# Design review: a minibinder for a Planctomycetia nucleoside 2-deoxyribosyltransferase

The binder covers a mostly helical surface of nucleoside 2-deoxyribosyltransferase from Planctomycetia, where aromatic and aliphatic side chains lie among charged and polar ones. It is a 64-residue minibinder that lays two helices across this patch.

Target sequence: MRFFLAGIMQGSLAEPRIHDQDYRRRIKQLLAGHFPDAQIYDPLANHAQSIRYDDQLGRQVFFRHNAMCRDVDVLLAFLPEASMGTAIEMWEAYRHGAAVITISPLAHNWTVKFLSHAVYPDIDHFAADLESGRLKERISQVLSGSTRSP

Starting binder sequence: SEEEKKAREQFLVQEMRFFIKAFKEDEDLSPEDRQELLMLFENFAAELLPGNPRMEKLLEEFAQ

Here is the predicted structure of the unmutated complex.
């Protein structure tokens, strides 16, 4: 199962660099534990220095990531606050039949509300639903309803 | 703080300009997909920079 980890980690008020790395690692561990054949693409791990990209390279990476979002099984979005780049990735995945799973406190934000097949307020709630098997069932339901015919 | 607000505004406006340009030229967009994108961009402008005239101008350009 192919995953795209969308979303920019926002620094917390307390030690933001440490907390930013911890949650991505935790998400990857949870996915690997529950989807043993998971192929996980993390744009931050592949483009950690993207802030230094010139506009030409930045455009190429942006469009390449959008194309990847059209071709994944699941987009997992982490949205502590709104991001236009992440919303576009969610939209690309959504309109191409991927399951869009969102971790965000912004449950009333229209992008989160309307482009997500499941929304969790934090990683603990995401982890609990994944451990219960409900999230796996939800993902299977979304993917079976897509245009992906046998 | 004021410098941070100005930098944040400039960053968001430049991001919106980039996205609008990229999708305005996308020949694979159906009319329905274009309308969905317009709604997404409008919601971001209203949430992140409410009433910002630069954002409103960019949205008008996308809507034609």
């Amino acid at each position: 199962m192919r995953f795209f980890l969308a979303g920019i980690m926002q620094g917390s008020l307390a030690e933001p660099r440490i907390h930013d790395q911890d949650y991505r690692r935790r998400i990857k561990q949870l996915l690997a534990g529950h989807f043993p054949d998971a192929q996980i693409y993390d744009p931050l791990a592949n483009h950690a220095q993207s802030i230094r990209y010139d506009d030409q390279l930045g455009r190429q990476v942006f469009f390449r990531h959008n194309a990847m979002c059209r071709d994944v099984d699941v987009l997992l979005a982490f949205l502590p606050e709104a991001s236009m780049g992440t919303a576009i990735e969610m939209w690309e995945a959504y309109r191409h039949g991927a399951a869009v799973i969102t971790i965000s406190p912004l449950a009333h934000n229209w992008t989160v509300k309307f482009l997500s097949h499941a929304v969790y307020p934090d990683i603990d709630h995401f982890a609990a639903d994944l451990e219960s098997g409900r999230l796996k069932e939800r993902i299977s339901q979304v993917l079976s309803g897509s245009t992906r015919s046998p | 703080s004021e410098e941070e607000k100005k930098a944040r505004e400039q960053f968001l406006v430049q991001e919106m300009r980039f996205f609008i340009k990229a999708f305005k030229e996308d020949e694979d967009l159906s009319p329905e997909d274009r309308q969905e994108l317009l709604m997404l961009f409008e919601n971001f402008a209203a949430e992140l920079l409410p009433g910002n005239p630069r954002m409103e101008k960019l949205l008008e350009e996308f809507a034609q």

All structures and outcomes here come from computational prediction and assessment of the interface, not from measurement. Each variant is made from the incumbent, the best design so far, and compared with it.

## L40V

Binder Leu40, in the second helix, rests against target Trp91. Shortening it to valine is predicted to strengthen binding, and the change is kept. Val40 touches target Ala87, Trp91 and Leu115, with a backbone hydrogen bond to Thr111. Binder Asn43 trades its contact with target Trp110 for a backbone hydrogen bond to Asn109. The compact side chain probably lets the helix settle closer.

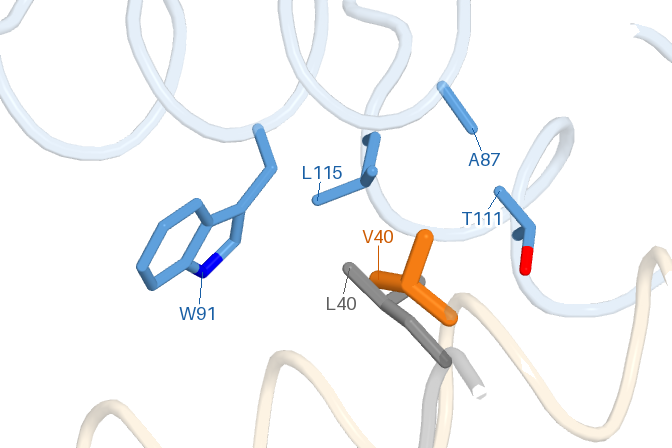
L40V, with the old side chain in gray, the new one in orange, and target Ala87, Trp91, Thr111 and Leu115 in blue. In every panel, a dashed line is a polar contact in that particular model; a bond that most other predictions lack is treated as absent in the text.

## A22Y

In the first helix, binder Ala22 touches target Phe63. The calculation strongly disfavors tyrosine here, so the incumbent stands. No reliable bound arrangement emerges, which leaves no contacts to explain why this design takes the larger ring so poorly.

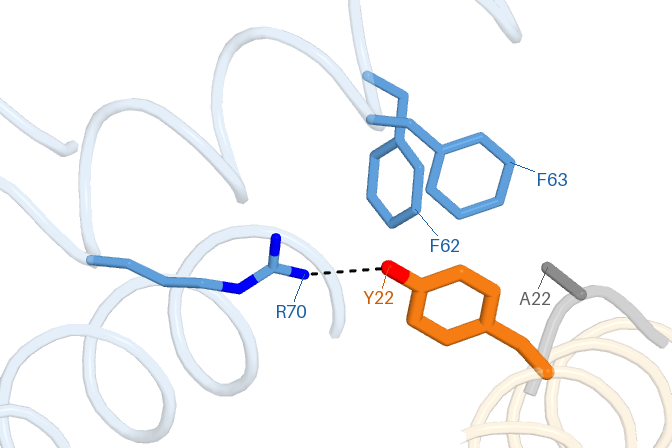
A22Y beside target Phe62, Phe63 and Arg70.

## F23Y and F44T

Binder Phe23 contacts target Ile88, while binder Phe44 spreads over a patch that includes target Ala82, Met84, Ala87 and Asn109. The pair of changes is favored by the calculation, and both carry forward.

Tyr23 lies against target Ile88, Trp91 and Glu92 and hydrogen-bonds to Asn66 and Glu92. Thr44 retains only target Met84 and Ala87, while binder Leu12 reaches Met84 and binder Asn43 regains Trp110. Tyrosine plausibly suits a hydrophobic site with polar partners at its rim, but neither change is tested alone.

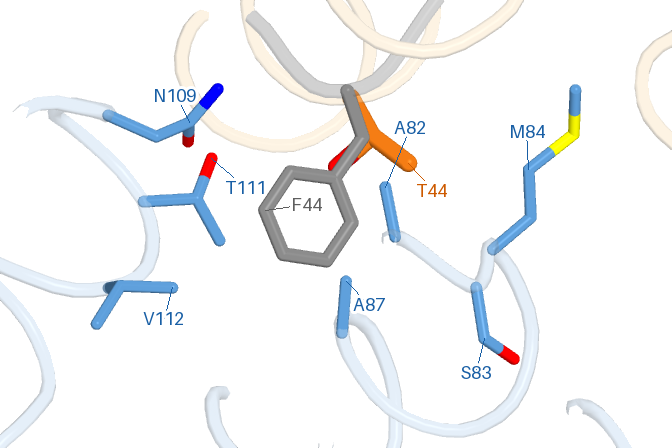
F44T among target Ala82, Ser83, Met84, Ala87, Asn109, Thr111 and Val112.

## V40K

Binder Val40 sits among target Ala87, Trp91 and Thr111. Lysine is predicted to weaken binding greatly, and valine stays. The variant cannot be placed with confidence, probably because a long, charged side chain fits badly in a snug, largely nonpolar site.

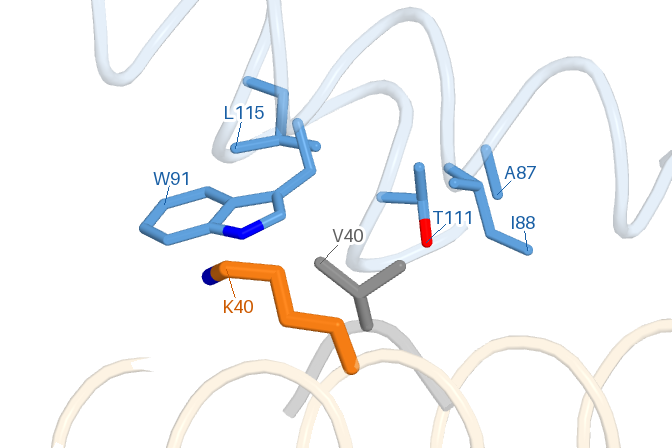
V40K with target Ala87, Ile88, Trp91, Thr111 and Leu115.

## F11V, F18W, F19L and L37N

Binder Phe11 touches target Leu13, and binder Phe18 meets Arg59 and Phe62. Binder Phe19 covers target Phe62, Met84, Gly85 and Ile88, and binder Leu37 leans on Trp91. Together the changes are heavily disfavored, and none is kept. The binding mode becomes uncertain. Reshaping several aromatic contacts while putting a polar amide beside Trp91 may disrupt the packing, though no single change can be blamed.

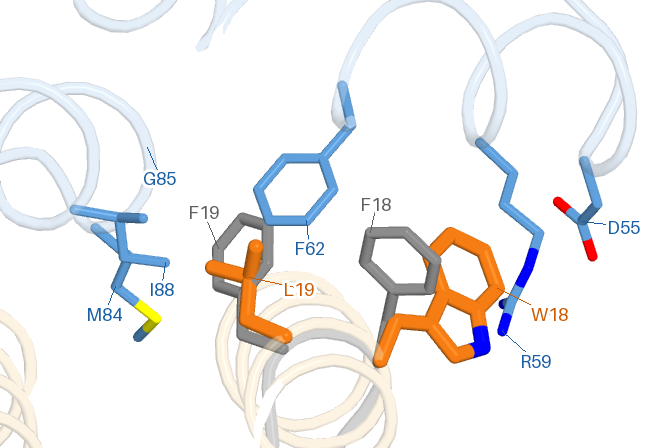
F19L and F18W laid onto the earlier design's pose, near target Arg59, Phe62, Met84 and Ile88.

## A22M, Y23F, D33E and E47V

Binder Ala22 touches target Phe63, and binder Tyr23 hydrogen-bonds to Asn66 and Glu92. Binder Asp33 forms a salt bridge with target Arg95, while binder Glu47 contacts Ala82 and Leu106 and hydrogen-bonds to Asn109. Predicted binding is far weaker, so the incumbent remains. No dependable complex is found. Phenylalanine and valine cannot make the side-chain hydrogen bonds of the residues they replace, which is one possible cause.

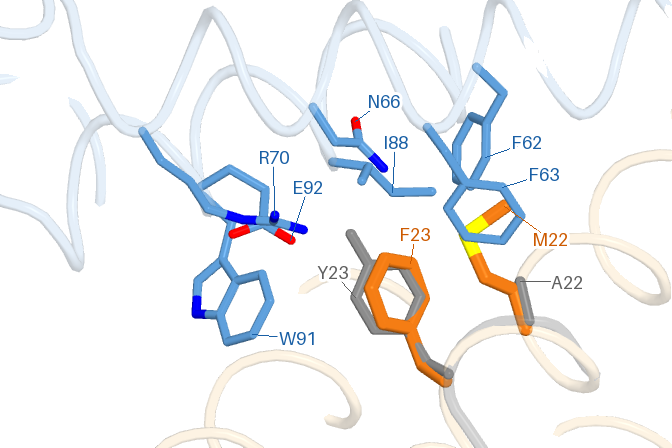
Y23F and A22M laid onto the earlier design's pose, near target Phe63, Asn66, Ile88 and Glu92.

## E15L, F19I, Y23F and E47R

Binder Glu15 only grazes target Met84, whereas binder Phe19 sits against Phe62, Met84, Gly85 and Ile88. Binder Tyr23 and Glu47 supply hydrogen bonds to target Asn66, Glu92 and Asn109. The calculation strongly disfavors this set, and it is dropped. The binder has no well-defined placement. Like the preceding variant, this one removes the Tyr23 hydroxyl and the Glu47 carboxylate, but losing the Phe19 ring could matter as much.

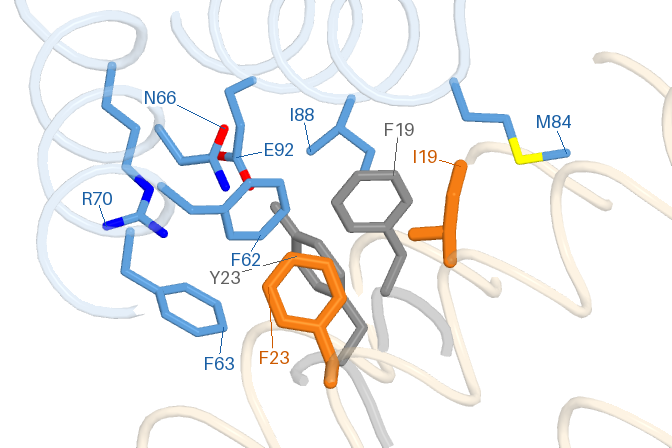
Y23F and F19I with target Phe62, Asn66, Met84, Ile88 and Glu92.

## L37F

Binder Leu37, in the second helix, lies against target Trp91. Phenylalanine is expected to weaken binding sharply and is not adopted. Its ring still touches Trp91 and also reaches target Met84 and Ile88, so the contacts alone do not explain the loss. The added bulk may disturb how the helices sit.

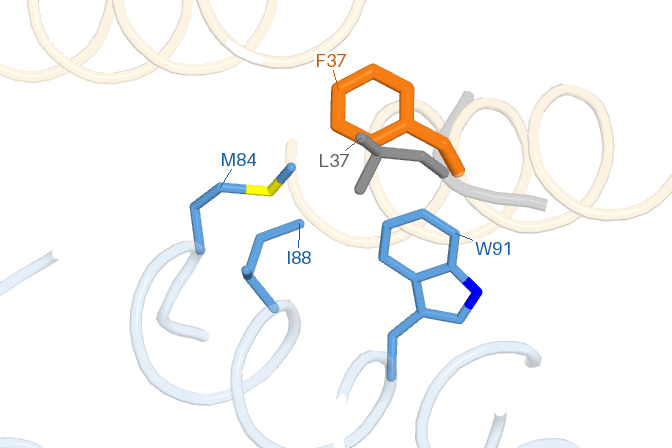
L37F beside target Met84, Ile88 and Trp91.

## D33E

Binder Asp33 touches target Trp91 and pairs with Arg95. Lengthening it to glutamate leaves predicted binding about the same, and the incumbent is retained. Glu33 preserves both interactions and adds some packing against Arg95, suggesting that either acid can reach the positive charge.

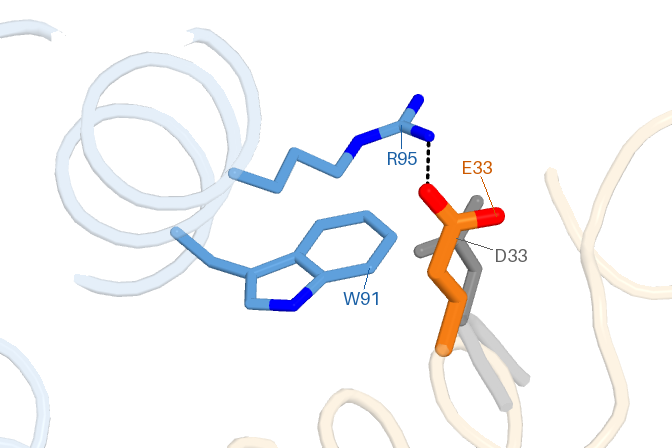
D33E with target Trp91 and Arg95.

## A45G and N52S

Neither binder Ala45, in the second helix, nor binder Asn52, in a loop, has a consistent target contact. The variant is disfavored by the calculation and set aside. The new residues make no lasting contact either, so the interface offers no explanation. Glycine may destabilize the helix, but its effect is not separated from the serine's.

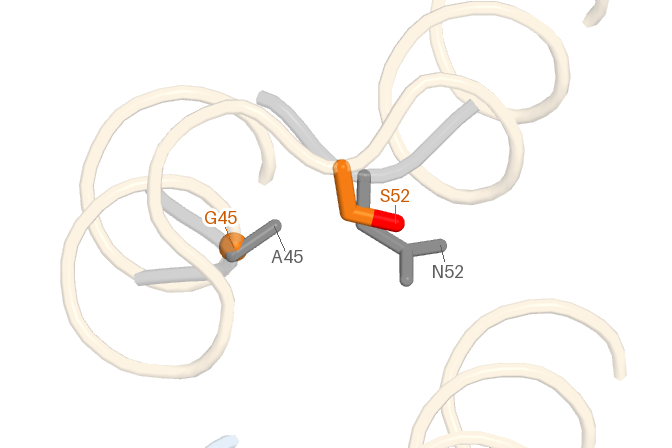
A45G and N52S, with no target residue near enough to be drawn.

## F11Y and A22Y

In the first helix, binder Phe11 contacts target Leu13 and binder Ala22 contacts Phe63. The calculation has no real preference between variant and incumbent, so neither change is kept. Tyr11 touches target Ile51 instead, and Tyr22 spans target Phe62 and Phe63. The broader aromatic contact brings no evident net benefit.

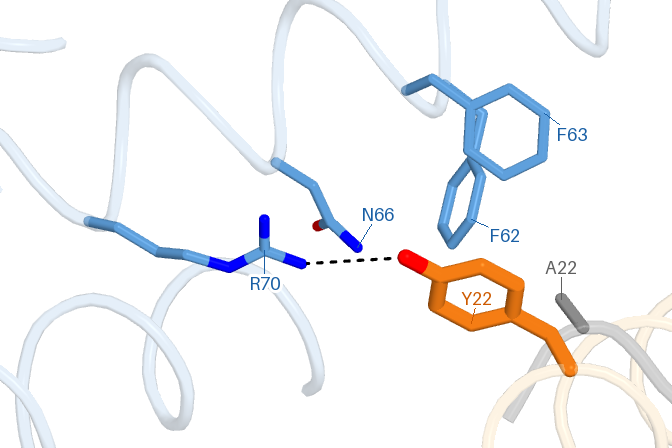
A22Y near target Phe62, Phe63, Asn66 and Arg70.

## A22Y with Tyr23 and Thr44 in place

Binder Ala22, still against target Phe63, is now the only residue changed. Predicted binding is essentially unaltered, and the incumbent holds. Tyr22 meets target Phe62 and Phe63. Binder Met39 and Val40 gain target Phe114 and Leu115 respectively, while binder Phe19 and Glu47 lose Gly85 and Leu106. Since the same change is strongly disfavored before F23Y and F44T, that pair appears to make the ring tolerable.

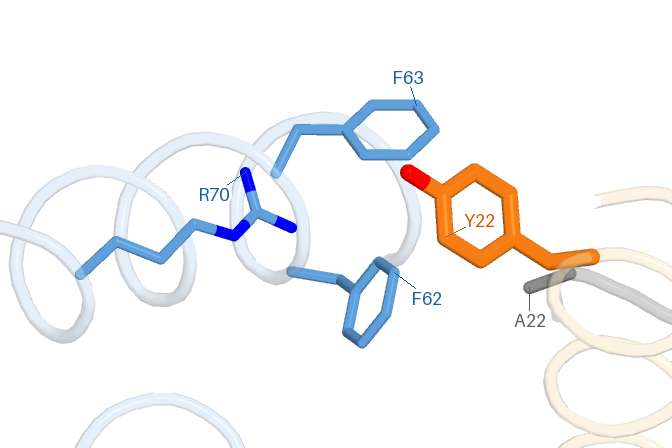
A22Y alongside target Phe62, Phe63 and Arg70.

## E15R, M16A, A22Y and D33E

Binder Glu15 brushes target Met84, and binder Met16 packs against it. Binder Ala22 touches target Phe63, while binder Asp33 engages Trp91 and Arg95. This combination is predicted to strengthen binding and becomes the incumbent.

Arg15 has no persistent target partner, and Ala16 only skims Met84. Tyr22 covers target Phe62 and Phe63, and Glu33 keeps the salt bridge. Target Met84 gains binder Phe41 as a neighbor and loses binder Leu12 and Leu48. A22Y and D33E are each neutral alone in the same background, so the gain may come from repacking around Met84 or from the changes acting together.

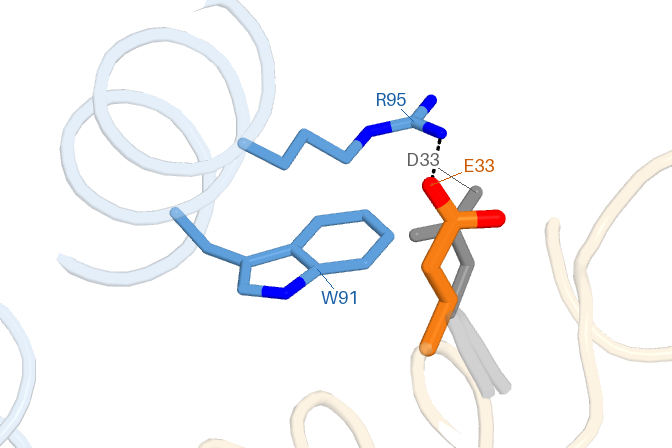
D33E next to target Trp91 and Arg95.

## E33A, L37A, M39R and L48N

Along the second helix, binder Glu33 pairs with target Arg95 and joins binder Leu37 against Trp91. Binder Met39 touches target Trp110, and binder Leu48 touches Ala82. A large weakening of binding is predicted, and the changes are discarded. No trustworthy pose results. Removing the salt bridge and three hydrophobic side chains probably costs this helix much of its support, although the individual shares are unknown.

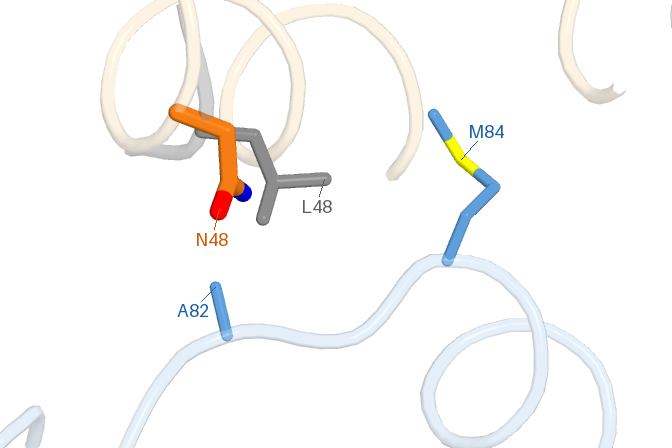
L48N laid onto the earlier design's pose, beside target Ala82 and Met84.

## F18L and E36R

Binder Phe18 rests on target Arg59 and Phe62, and binder Glu36 both touches and hydrogen-bonds to target Trp91. The pair is strongly disfavored by the calculation and is not carried forward. The modelled complex is too uncertain to read. Leucine may cover Phe62 less well, while arginine cannot accept the hydrogen bond and may be repelled by target Arg95.

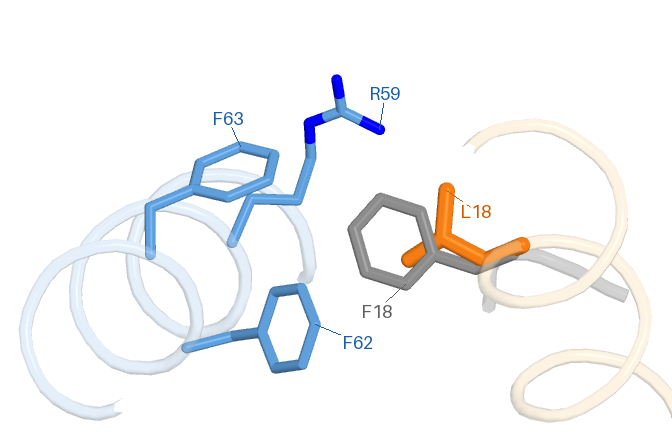
F18L laid onto the earlier design's pose, with target Arg59, Phe62 and Phe63.

## E3A and I20V

Binder Glu3 and Ile20 lie in the first helix without regular target contacts. Changing them makes little difference to predicted binding, and the incumbent stays. Ala3 and Val20 also lack steady partners on the target, which is consistent with the neutral result.

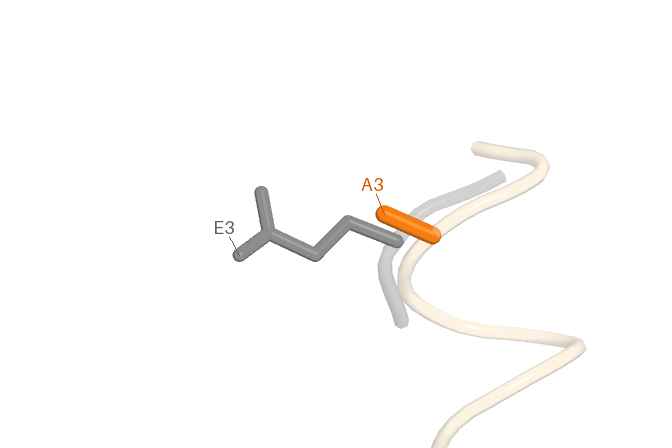
E3A, with no target residue close enough to be shown.

## The resulting design

The best design carries E15R, M16A, A22Y, F23Y, D33E, L40V and F44T. The calculation strongly favors it over the starting binder, and its interface is predicted with confidence.

Final binder sequence: SEEEKKAREQFLVQRARFFIKYYKEDEDLSPEERQELLMVFENTAAELLPGNPRMEKLLEEFAQ

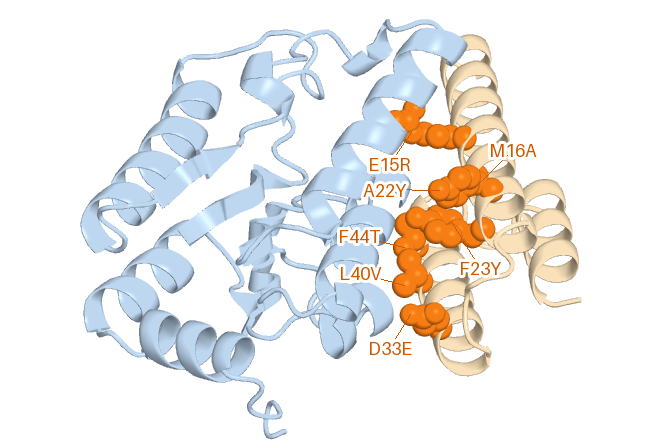
The whole final complex, with the target in pale blue, the binder in pale orange and the side chains that differ from the start as orange spheres.

## What this target wants from a binder

On the binder's first helix, the predictions favor an aromatic face. Phe18 and Phe19 cover the target from Arg59 and Phe62 to Met84 and Ile88, while binder Tyr23 combines packing with hydrogen bonds to target Asn66 and Glu92. Every variant that replaces one of these three is strongly disfavored, though always alongside other changes. Binder position 22 accepts alanine or tyrosine once Tyr23 and Thr44 are present.

On the second helix, the predictions favor modest nonpolar side chains against target Trp91: valine over leucine or lysine at position 40, and leucine over phenylalanine at 37. These preferences are the best supported, because single changes isolate them. Around this core, the favored design has an acid of either length at 33 for target Arg95, Glu36 for target Trp91, and Asn43 and Glu47 for target Asn109. Binder Met39, Phe41, Thr44 and Leu48 complete the packing.

The calculations argue against charge at binder position 40, extra bulk at 37, and removing several interface contacts at once. Glycine within the second helix also merits caution. A wider set of contacts does not by itself mean stronger predicted binding, and a change disfavored in one background may be acceptable in another.